# Nanobody variants against a SnoaL-like domain-containing protein

The target is a SnoaL-like domain-containing protein from Actinomycetes.

Target sequence: MTTPSVPEPVASFIEHVNAHDEGAFLDAFVAEGVVDDWGRTFTGRAAIKTWSDKEFIGSRGTLTVEEVDVAGSTVTVVGDWRSNHANGRSRFVFDVDGDKIASMTIREG

Starting nanobody, numbered sequentially along the chain: QVQLVESGGALVQPGGSLRLSCAASGFTFRIFFQRWYRQAPGKEREWVAGILGSGGSTSYEDSVEGRFTISRDDARNTVYLQMNSLKPEDTAVYYCAAIATTPGGTAAMYWGQGTQVTVSS

Predicted complex (target, then binder):
């Protein structure tokens, strides 16, 4: 079984998430980056940090990649999310801006 | 058959209070989050408040924090939104939502039908 190839910067971002490295996780976003968590949005690294401390990095989540689709600057990853309070196959849509992430949108897998 | 049913929407005067209910049924799998969203006429649906399915941790959108309180009654499978100090800008259809894992292992979002809250003098 082979894991789908995930392009940079998304591959490194997932590694940071799975290592629970908050500094690297936040630094991967552009300054005004956006997380859209099932229609709940956080703009800028400070807002993302507050959300992540409770529900993402702070819940010690890991993503096991199952599918990858690349369309221009948009990278869609479907994978199994496991954390202290939420588990399930989820869809992560990344808007890439150079070597940084402009947005991460979380939806049904 | 999973189902979320909102109730309690009404017409109230500014400064008034209202309690919304969201009864969940048919969920044979774990719910991670229960949330309230709202949609005013001509606007996009926006998140209002949320509660973790375990642990009871709550969160609120800035404009409602201090005025609205989300809570859960596990015995009744019901989530509440207590809305105090209501303002005309709180006028919207309020939707209950649950994020849960389907039997197939997919994280999915379930919605109620909505209940209308109108704050008008």
């Amino acid at each position: 079984m082979t894991t789908p190839s995930v392009p940079e910067p998304v591959a490194s971002f997932i590694e940071h998430v799975n290592a629970h490295d908050e500094g690297a996780f936040l630094d991967a976003f552009v300054a005004e980056g956006v997380v859209d968590d099932w229609g709940r949005t956080f703009t800028g690294r400070a807002a993302i940090k507050t959300w992540s401390d409770k529900e993402f990095i702070g819940s010690r989540g890991t993503l096991t990649v199952e599918e990858v689709d690349v369309a221009g600057s948009t990278v869609t990853v479907v994978g199994d999310w496991r954390s202290n309070h939420a588990n399930g196959r989820s869809r992560f849509v990344f808007d890439v801006d150079g070597d940084k992430i402009a947005s991460m949108t979380i939806r049904e897998g | 058959q999973v189902q979320l049913v909102e109730s309690g929407g009404a017409l109230v005067q500014p400064g008034g209070s209202l309690r919304l209910s969201c009864a969940a049924s048919g969920f044979t799998f774990r719910i991670f989050f229960q949330r309230w969203y709202r949609q005013a006429p001509g606007k996009e649906r926006e998140w209002v408040a949320g509660i973790l399915g375990s642990g009871g941790s709550t969160s609120y959108e800035d404009s409602v924090e201090g005025r609205f309180t989300i809570s859960r009654d596990d015995a009744r499978n019901t989530v509440y939104l207590q809305m105090n100090s209501l303002k005309p800008e709180d006028t919207a259809v309020y939707y209950c939502a649950a994020i849960a894992t389907t039997p197939g292992g997919t994280a999915a979002m379930y919605w109620g039908q909505g209940t209308q809250v109108t704050v008008s003098s």

All structures and binding effects here are computed, and only experiments could confirm them.

## 1. R30Y, F32W, R35D

In the starting design, which is the first template, Arg30 grazes target His85 and Ala86, and Phe32 rests on Ala86. Binder Arg35, close to target Arg40, forms a salt bridge with target Asp37 and hydrogen-bonds to its backbone.

Predicted binding is much weaker, and the template stays. No reliable pose emerges. Placing an aspartate opposite Asp37 plausibly turns attraction into repulsion, though the three mutations cannot be separated.

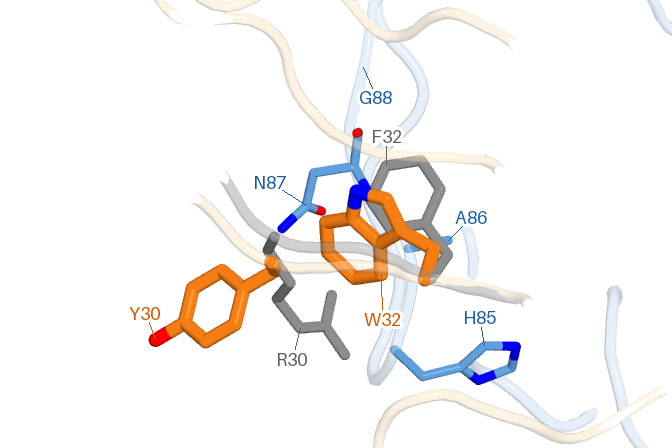
F32W and R30Y overlaid on the template's pose near target His85, Ala86 and Asn87, with old side chains gray, new ones orange and target residues blue. These views use one predicted model apiece and draw its polar contacts as dashes; the text counts only contacts that most of the models share.

## 2. S59G, M109F

Binder Ser59 lightly touches target Arg40, Lys54 and Glu55. In CDR3, Met109 lies against target Trp38 while its backbone hydrogen-bonds to target Glu108.

The pair is predicted to weaken binding greatly and is dropped. The variant cannot be placed with confidence, but a rigid ring may fit beside Trp38 less easily than flexible methionine.

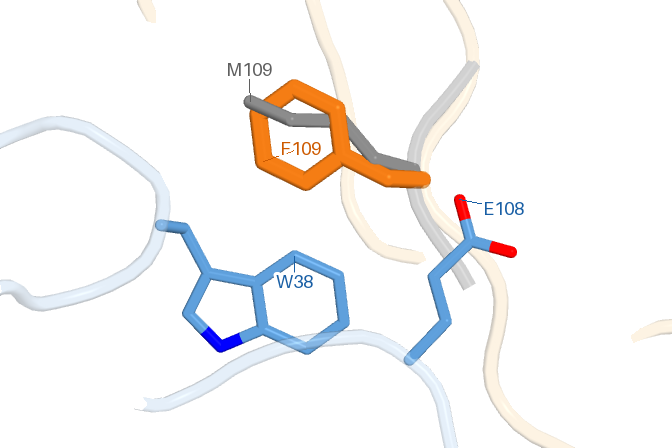
M109F overlaid on the template's pose, with target Trp38 and Glu108.

## 3. A107T, M109R

Binder Ala107 nestles against target Trp38 and Gly88 and shares a backbone hydrogen bond with target Arg89. Binder Met109 contacts the same tryptophan.

This variant is expected to be a much weaker binder and is set aside. Its pose is uncertain. Branched threonine could crowd the paired backbones, or arginine could spoil a nonpolar contact.

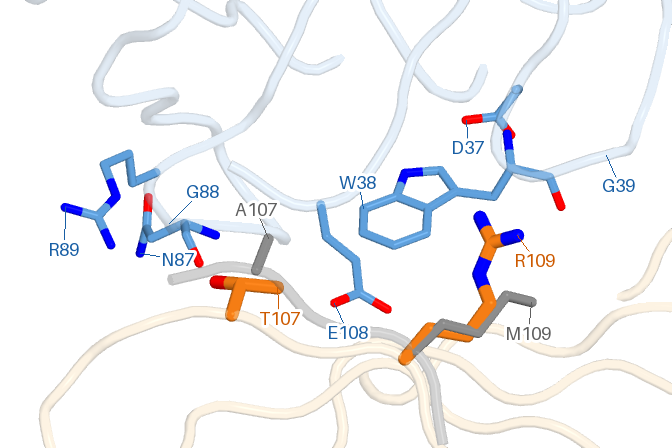
A107T and M109R overlaid on the template's pose, with target Trp38, Gly88, Arg89 and Glu108.

## 4. R30P, F33E, M109K

In CDR1, Arg30 skims target His85 and Ala86, and Phe33 sits against target Glu55 and His85. Binder Met109 leans on target Trp38.

Binding is predicted to be far weaker, so the template is unchanged. Without a dependable pose the cause is open: proline may constrain the loop, and two hydrophobic contact residues become charged at once.

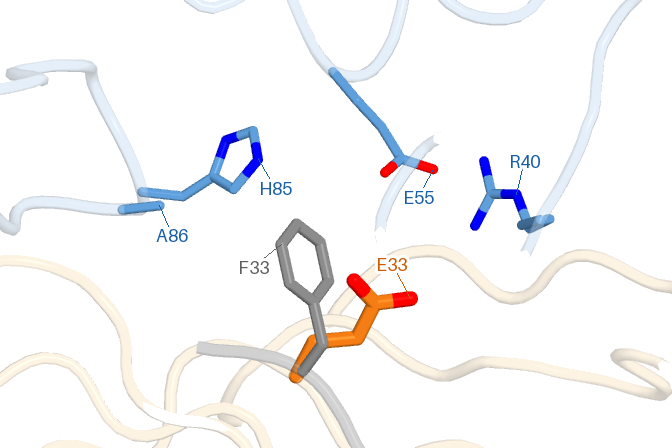
F33E overlaid on the template's pose, with target Arg40, Glu55, His85 and Ala86.

## 5. S57K, A108R

Binder Ser57 just reaches target Lys54, and binder Ala108 lies against target Glu108.

Predicted binding is about the same, and the template is retained. Arg108 adds a salt bridge to Glu108, while Lys57 has no steady partner. Among other shifts, binder Arg35 gains a salt bridge to target Glu55. The contacts do not explain why these charge pairs bring no net gain.

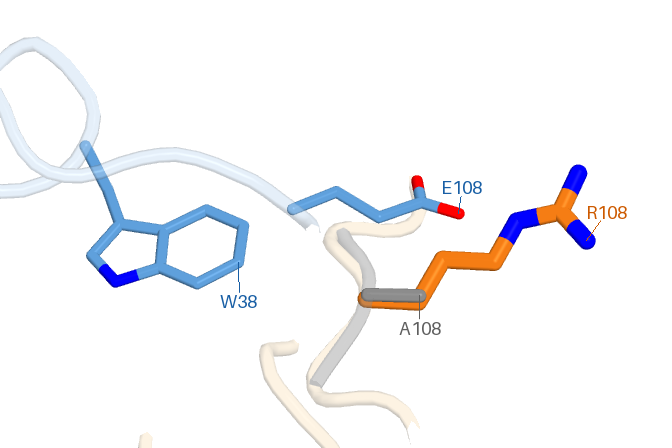
A108R beside target Trp38 and Glu108.

## 6. F32D, A108R

A108R, opposite target Glu108, now accompanies a mutation of binder Phe32, which rests on target Ala86.

Predicted binding is stronger, and this variant becomes the template. Asp32 keeps the Ala86 contact, and salt bridges again join binder Arg108 to target Glu108 and binder Arg35 to target Glu55. Charge pairing probably helps, although variant 5 shows that A108R does not guarantee a gain.

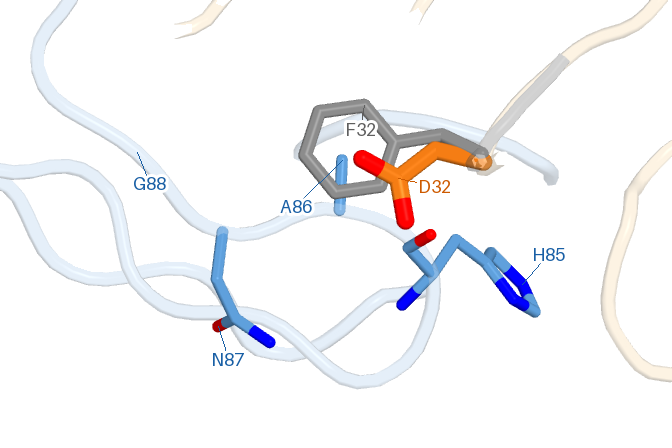
F32D beside target His85, Ala86, Asn87 and Gly88.

## 7. F33E, T106S, A107G

Binder Phe33 now covers target His85 and Ala86. Binder Thr106 hydrogen-bonds to target Arg89 and touches target Gly109, while its neighbour Ala107 fits against target Trp38 and Gly88.

Together the mutations are predicted to weaken binding sharply, and none is kept. Glu33 pairs with target Arg40 but lies near the target's acidic Asp37 and Glu55, and binder Arg35 loses its bridge to Glu55. Ser106 makes only glancing contact, and Gly107 retains just the backbone bond to Arg89. Lost packing and crowded negative charge may both contribute.

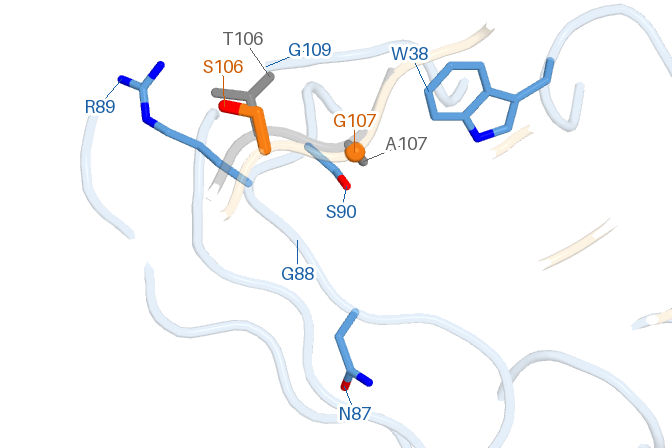
A107G and T106S with target Trp38, Gly88, Arg89 and Gly109.

## 8. D32F, T106S

Binder Asp32, against target Ala86, reverts to phenylalanine. Binder Thr106, which contacts target Arg89 and Gly109, loses a methyl group.

Predicted binding is essentially unchanged, and the template stands. Phe32 still meets Ala86, while Ser106 only brushes Arg89. Unless the effects cancel, neither Asp32 nor Thr106 is critical, which points toward the other two mutations in variant 7.

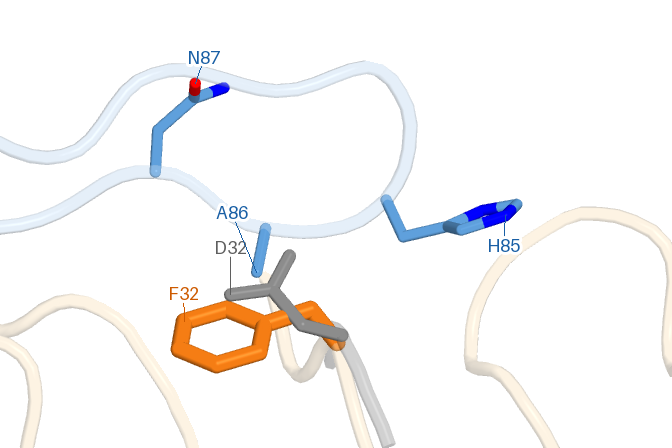
D32F beside target His85, Ala86 and Asn87.

## 9. S54G, G105A

Ser54 in CDR2 hydrogen-bonds to target His85, and Gly105 in CDR3 pairs backbone to backbone with target Arg89.

The variant is expected to be a far weaker binder and is not adopted. Gly54 loses the His85 bond, whereas Ala105 preserves the backbone pairing. The missing bond may be responsible, or CDR3 may need a conformation that glycine adopts more easily.

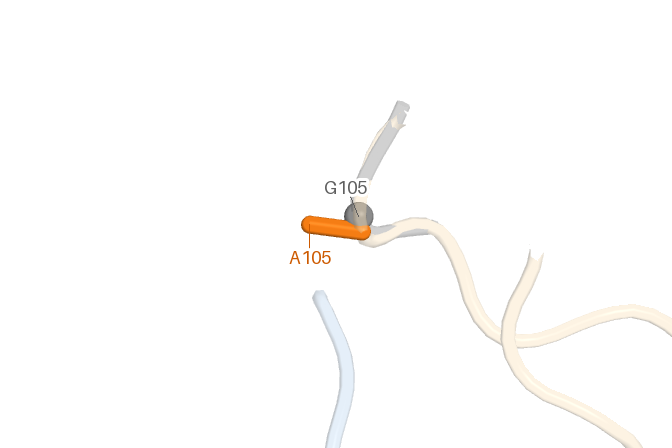
G105A, with no target residue near enough to be drawn.

## 10. R35T, S54H, A107R

Binder Arg35 bridges to target Asp37 and Glu55, and binder Ser54 bonds to target His85. Ala107 in CDR3 abuts target Trp38 and Gly88.

Predicted binding is much weaker, leaving the template in place. Thr35 has no lasting target contact, His54 merely grazes target Asn84, and binder Tyr37 leaves target Gly39. Arg107 keeps the alanine's contacts and adds target Asn87, so the lost salt bridges and hydrogen bonds seem the likelier cause.

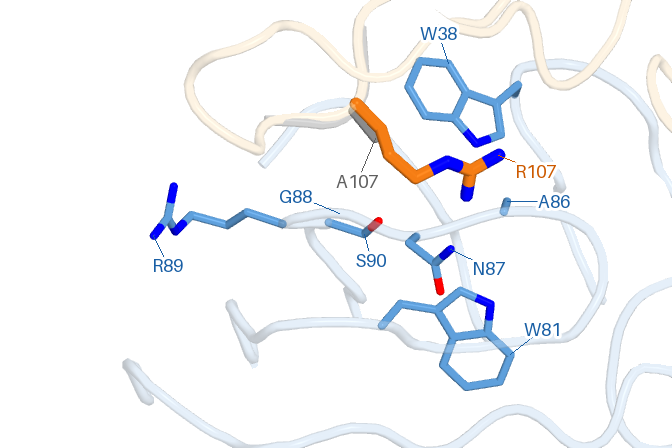
A107R among target Trp38, Asn87, Gly88 and Arg89.

## 11. T58Y, T101Y

Binder Thr58 makes marginal contact with target Lys54. Binder Thr101 sits against target Asn87 and hydrogen-bonds to its backbone.

The two tyrosines are predicted to weaken binding greatly and are discarded. Tyr58 finds no steady partner, and Tyr101 lies on target Asn87 and Gly88 without the hydrogen bond. Large rings may be too bulky for one or both sites.

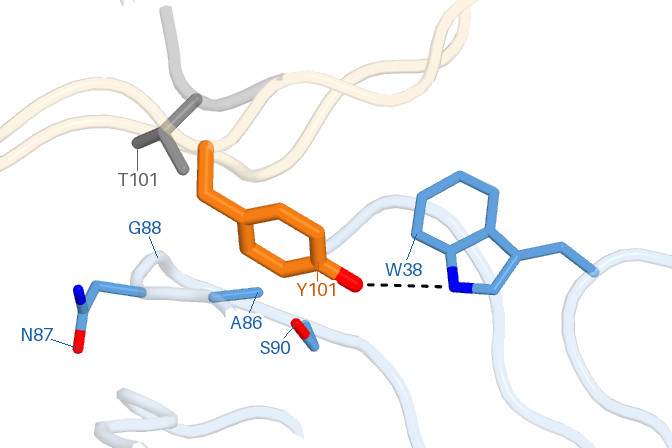
T101Y near target Trp38, Ala86, Asn87 and Gly88.

## 12. S59G, G105D, R108N

In the template, Ser59 hydrogen-bonds to target Arg40, Gly105 bonds to the backbone of target Arg89, and Arg108 forms a salt bridge with target Glu108.

Expected binding is far weaker, and the template carries on. The modelled pose is unreliable, but glycine lacks serine's hydroxyl and asparagine cannot form a salt bridge, so two polar links are probably lost.

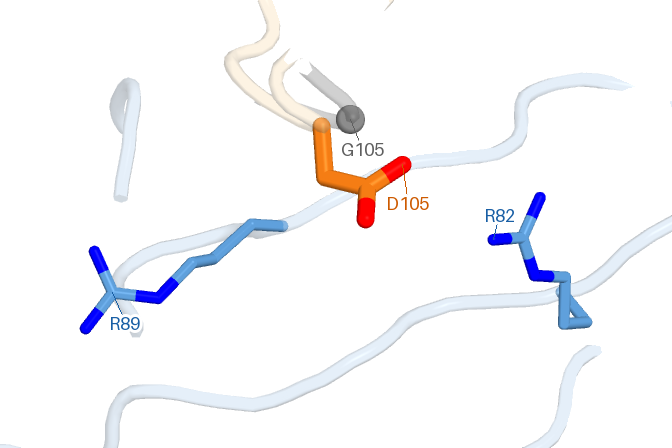
G105D with target Arg82 and Arg89.

## 13. F33D, T101N

Binder Phe33 lies over target His85 and Ala86, and binder Thr101 bonds to the backbone of target Asn87.

This pair is predicted to strengthen binding, giving a new template. Asn101 touches Asn87 without the hydrogen bond, but binder Asp32 now bonds to that backbone. Asp33 sits near the like-charged target Glu55, whose salt bridge to binder Arg35 disappears. The Asp32 bond may compensate, though the contacts explain the gain poorly.

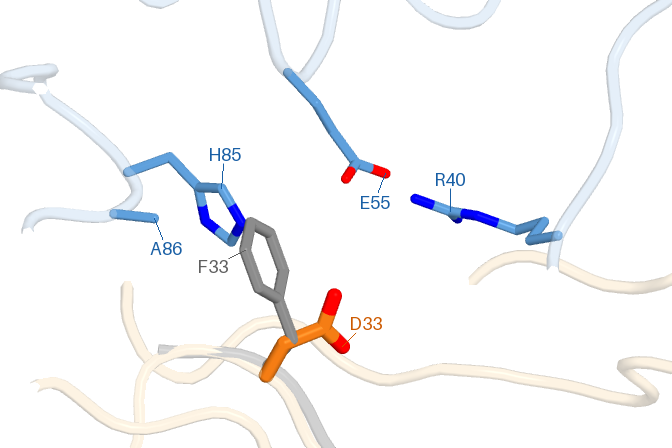
F33D among target Arg40, Glu55, His85 and Ala86.

## 14. L52F, T106S

Leu52 in CDR2 fits against target Glu55 and His85, and Thr106 in CDR3 now rests on target Glu108.

Predicted binding is weaker, so neither mutation is kept. Phe52 holds His85 but trades Glu55 for target Arg40, which loses its hydrogen bond to binder Ser59. Binder Asp33 gains a bond to His85, and Ser106 skims target Gly88 and Arg89. Since T106S appears tolerated in variant 8, the larger ring is the likelier cause.

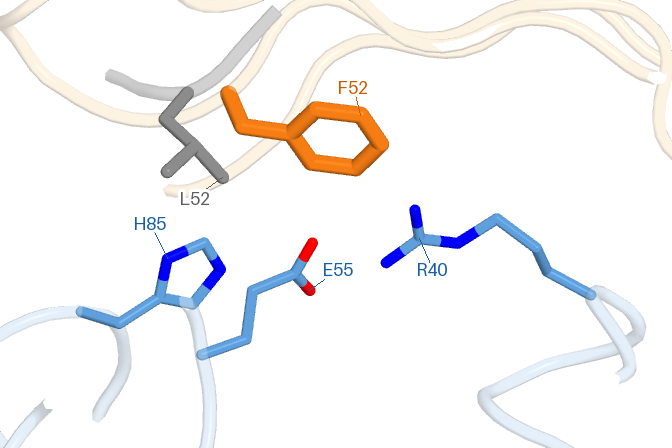
L52F with target Arg40, Glu55 and His85.

## 15. N101T, M109Q

Binder Asn101 contacts target Asn87, and binder Met109 lies against target Trp38.

The result is expected to be a much weaker binder, and the template remains. Gln109 leaves Trp38 and scarcely reaches target Glu108, Thr101 only grazes target Arg82, and binder Asp32 loses its Asn87 bond. Earlier templates accommodate Thr101, which suggests that a polar amide is a poor substitute for methionine beside the tryptophan.

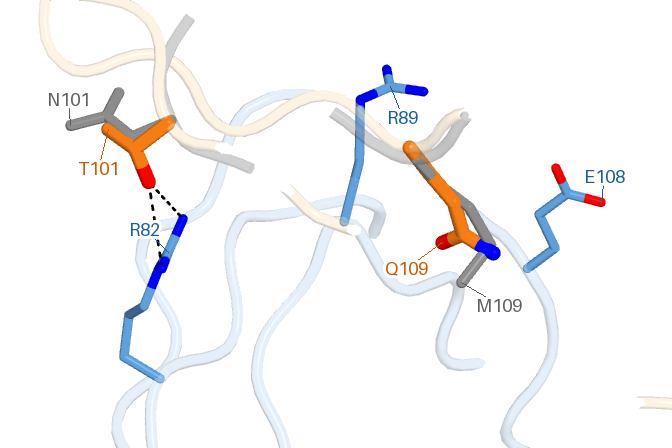
N101T and M109Q with target Arg82, Arg89 and Glu108, the template overlaid on the variant's pose.

## 16. N101T, A107M, M109A

All three sites are in CDR3: Asn101 touches target Asn87, Ala107 meets target Trp38 and Gly88, and Met109 also meets Trp38.

The combination is predicted to weaken binding and is left behind. Thr101 bonds to the Asn87 backbone, Met107 spreads onto target Ala86 and Asn87, and Ala109 still touches Trp38. However, binder Asp32 loses its Asn87 bond and binder Leu52 leaves target Glu55. The redistributed bulk may disturb the surrounding fit.

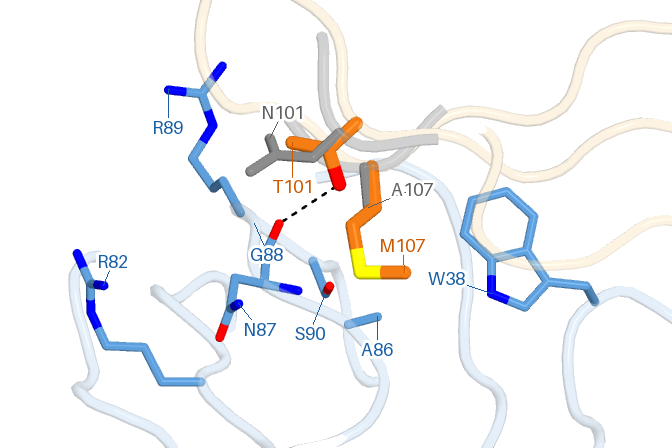
A107M and N101T among target Trp38, Ala86, Asn87, Gly88 and Arg89.

## 17. I99F, G104R

Binder Ile99 presses against target Trp38, while binder Gly104 has no consistent target contact.

Predicted binding is far weaker, and the template is kept. No trustworthy pose is available. Phenylalanine might overfill the space beside Trp38, or replacing glycine might reshape CDR3.

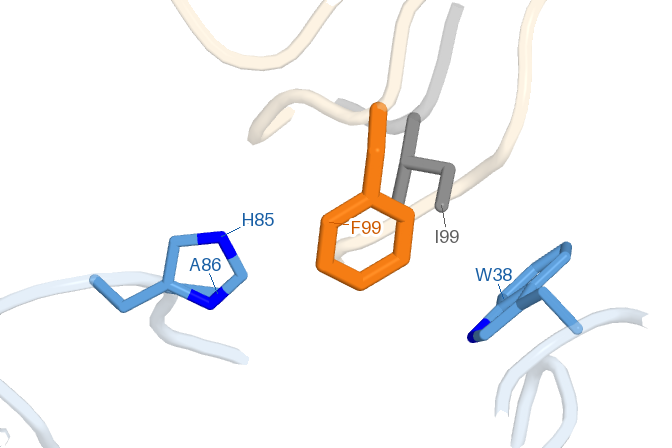
I99F with target Trp38, His85 and Ala86.

## 18. F29S, D33Q, N101T

Binder Phe29 has no steady target contact, binder Asp33 lies near the negative charge of target Glu55, and binder Asn101 touches target Asn87.

This variant is expected to be a stronger binder and becomes the template. Gln33 hydrogen-bonds to Glu55 and to the backbone of target His85, which binder Asp32 now touches too. Thr101 bonds to the Asn87 backbone, and Ser29 stays without a partner. Replacing repulsion with hydrogen bonds is a plausible reason, although no variant isolates D33Q.

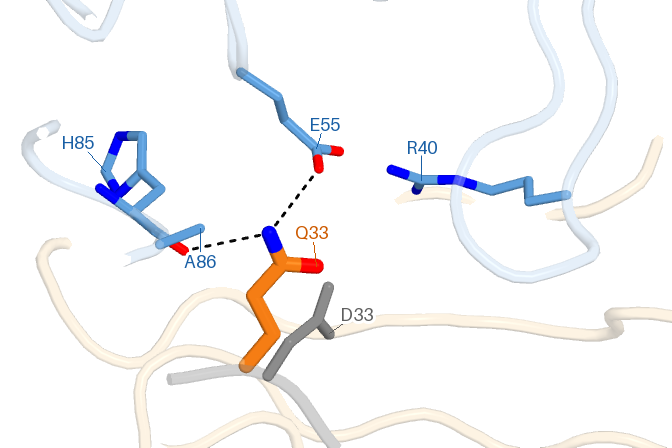
D33Q among target Arg40, Glu55, His85 and Ala86.

## 19. R35K, S59K, M109F

Binder Arg35 engages both the side chain and backbone of target Asp37. Binder Ser59 bonds to target Arg40, and binder Met109 rests on target Trp38.

These mutations are predicted to weaken binding greatly and are not carried forward. The pose is unresolved. Lys35 may not reproduce arginine's hydrogen bonds, Lys59 could repel Arg40, and M109F is shared with variant 2, which fares similarly.

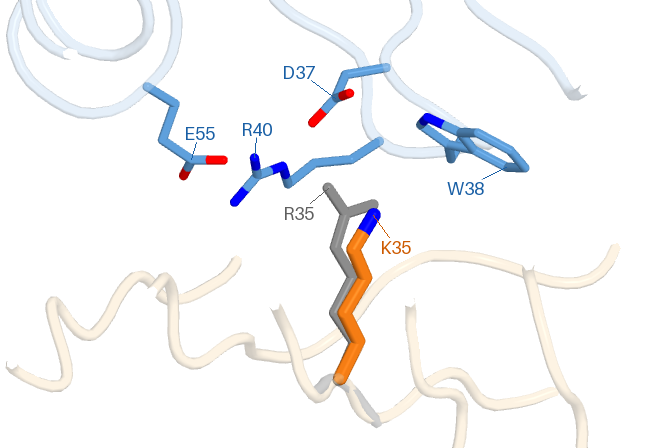
R35K overlaid on the template's pose, with target Asp37, Trp38, Arg40 and Glu55.

## The final design and what the predictions favor

Variant 18 ranks highest, with much stronger predicted binding than the starting design. It differs from the start by F29S, F32D, F33Q and A108R.

Final sequence: QVQLVESGGALVQPGGSLRLSCAASGFTSRIDQQRWYRQAPGKEREWVAGILGSGGSTSYEDSVEGRFTISRDDARNTVYLQMNSLKPEDTAVYYCAAIATTPGGTARMYWGQGTQVTVSS

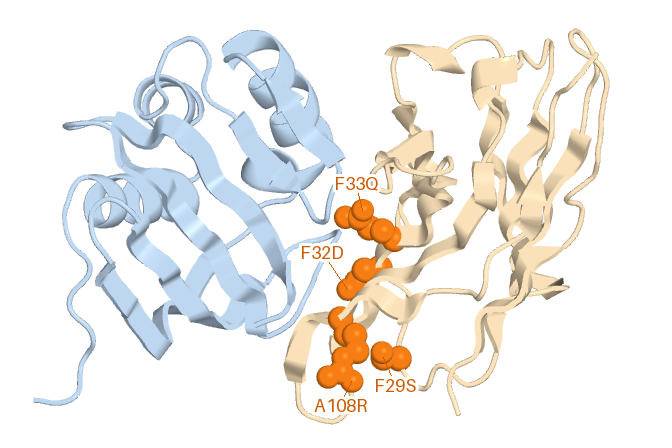
The final complex, with the target pale blue, the binder pale orange and side chains that differ from the start as orange spheres.

Every variant combines mutations, so preferences at single positions are inferences. Around target Trp38, the predictions favor nonpolar, nonaromatic side chains: binder Ile99, Ala107 and Met109. Small binder residues Gly105 and Ala107 pair with the backbone of target Arg89, and framework Tyr37 and Trp47 contact the target stretch from Trp38 to Arg40.

Two acidic target residues suit arginine, with binder Arg35 facing Asp37 and binder Arg108 facing Glu108. Neutral hydrogen-bonding side chains are favored at binder Gln33, Ser59 and Thr101, which respectively meet target Glu55 and His85, Arg40, and the Asn87 backbone. Near target His85, the models prefer binder Leu52 and Ser54, while binder positions 32 and 106 appear more tolerant.

The predictions argue against replacing binder Arg35, Met109 or the CDR3 glycines at 104 and 105, against glutamate at binder position 33, and against aromatic bulk at binder positions 52, 58, 99 and 101.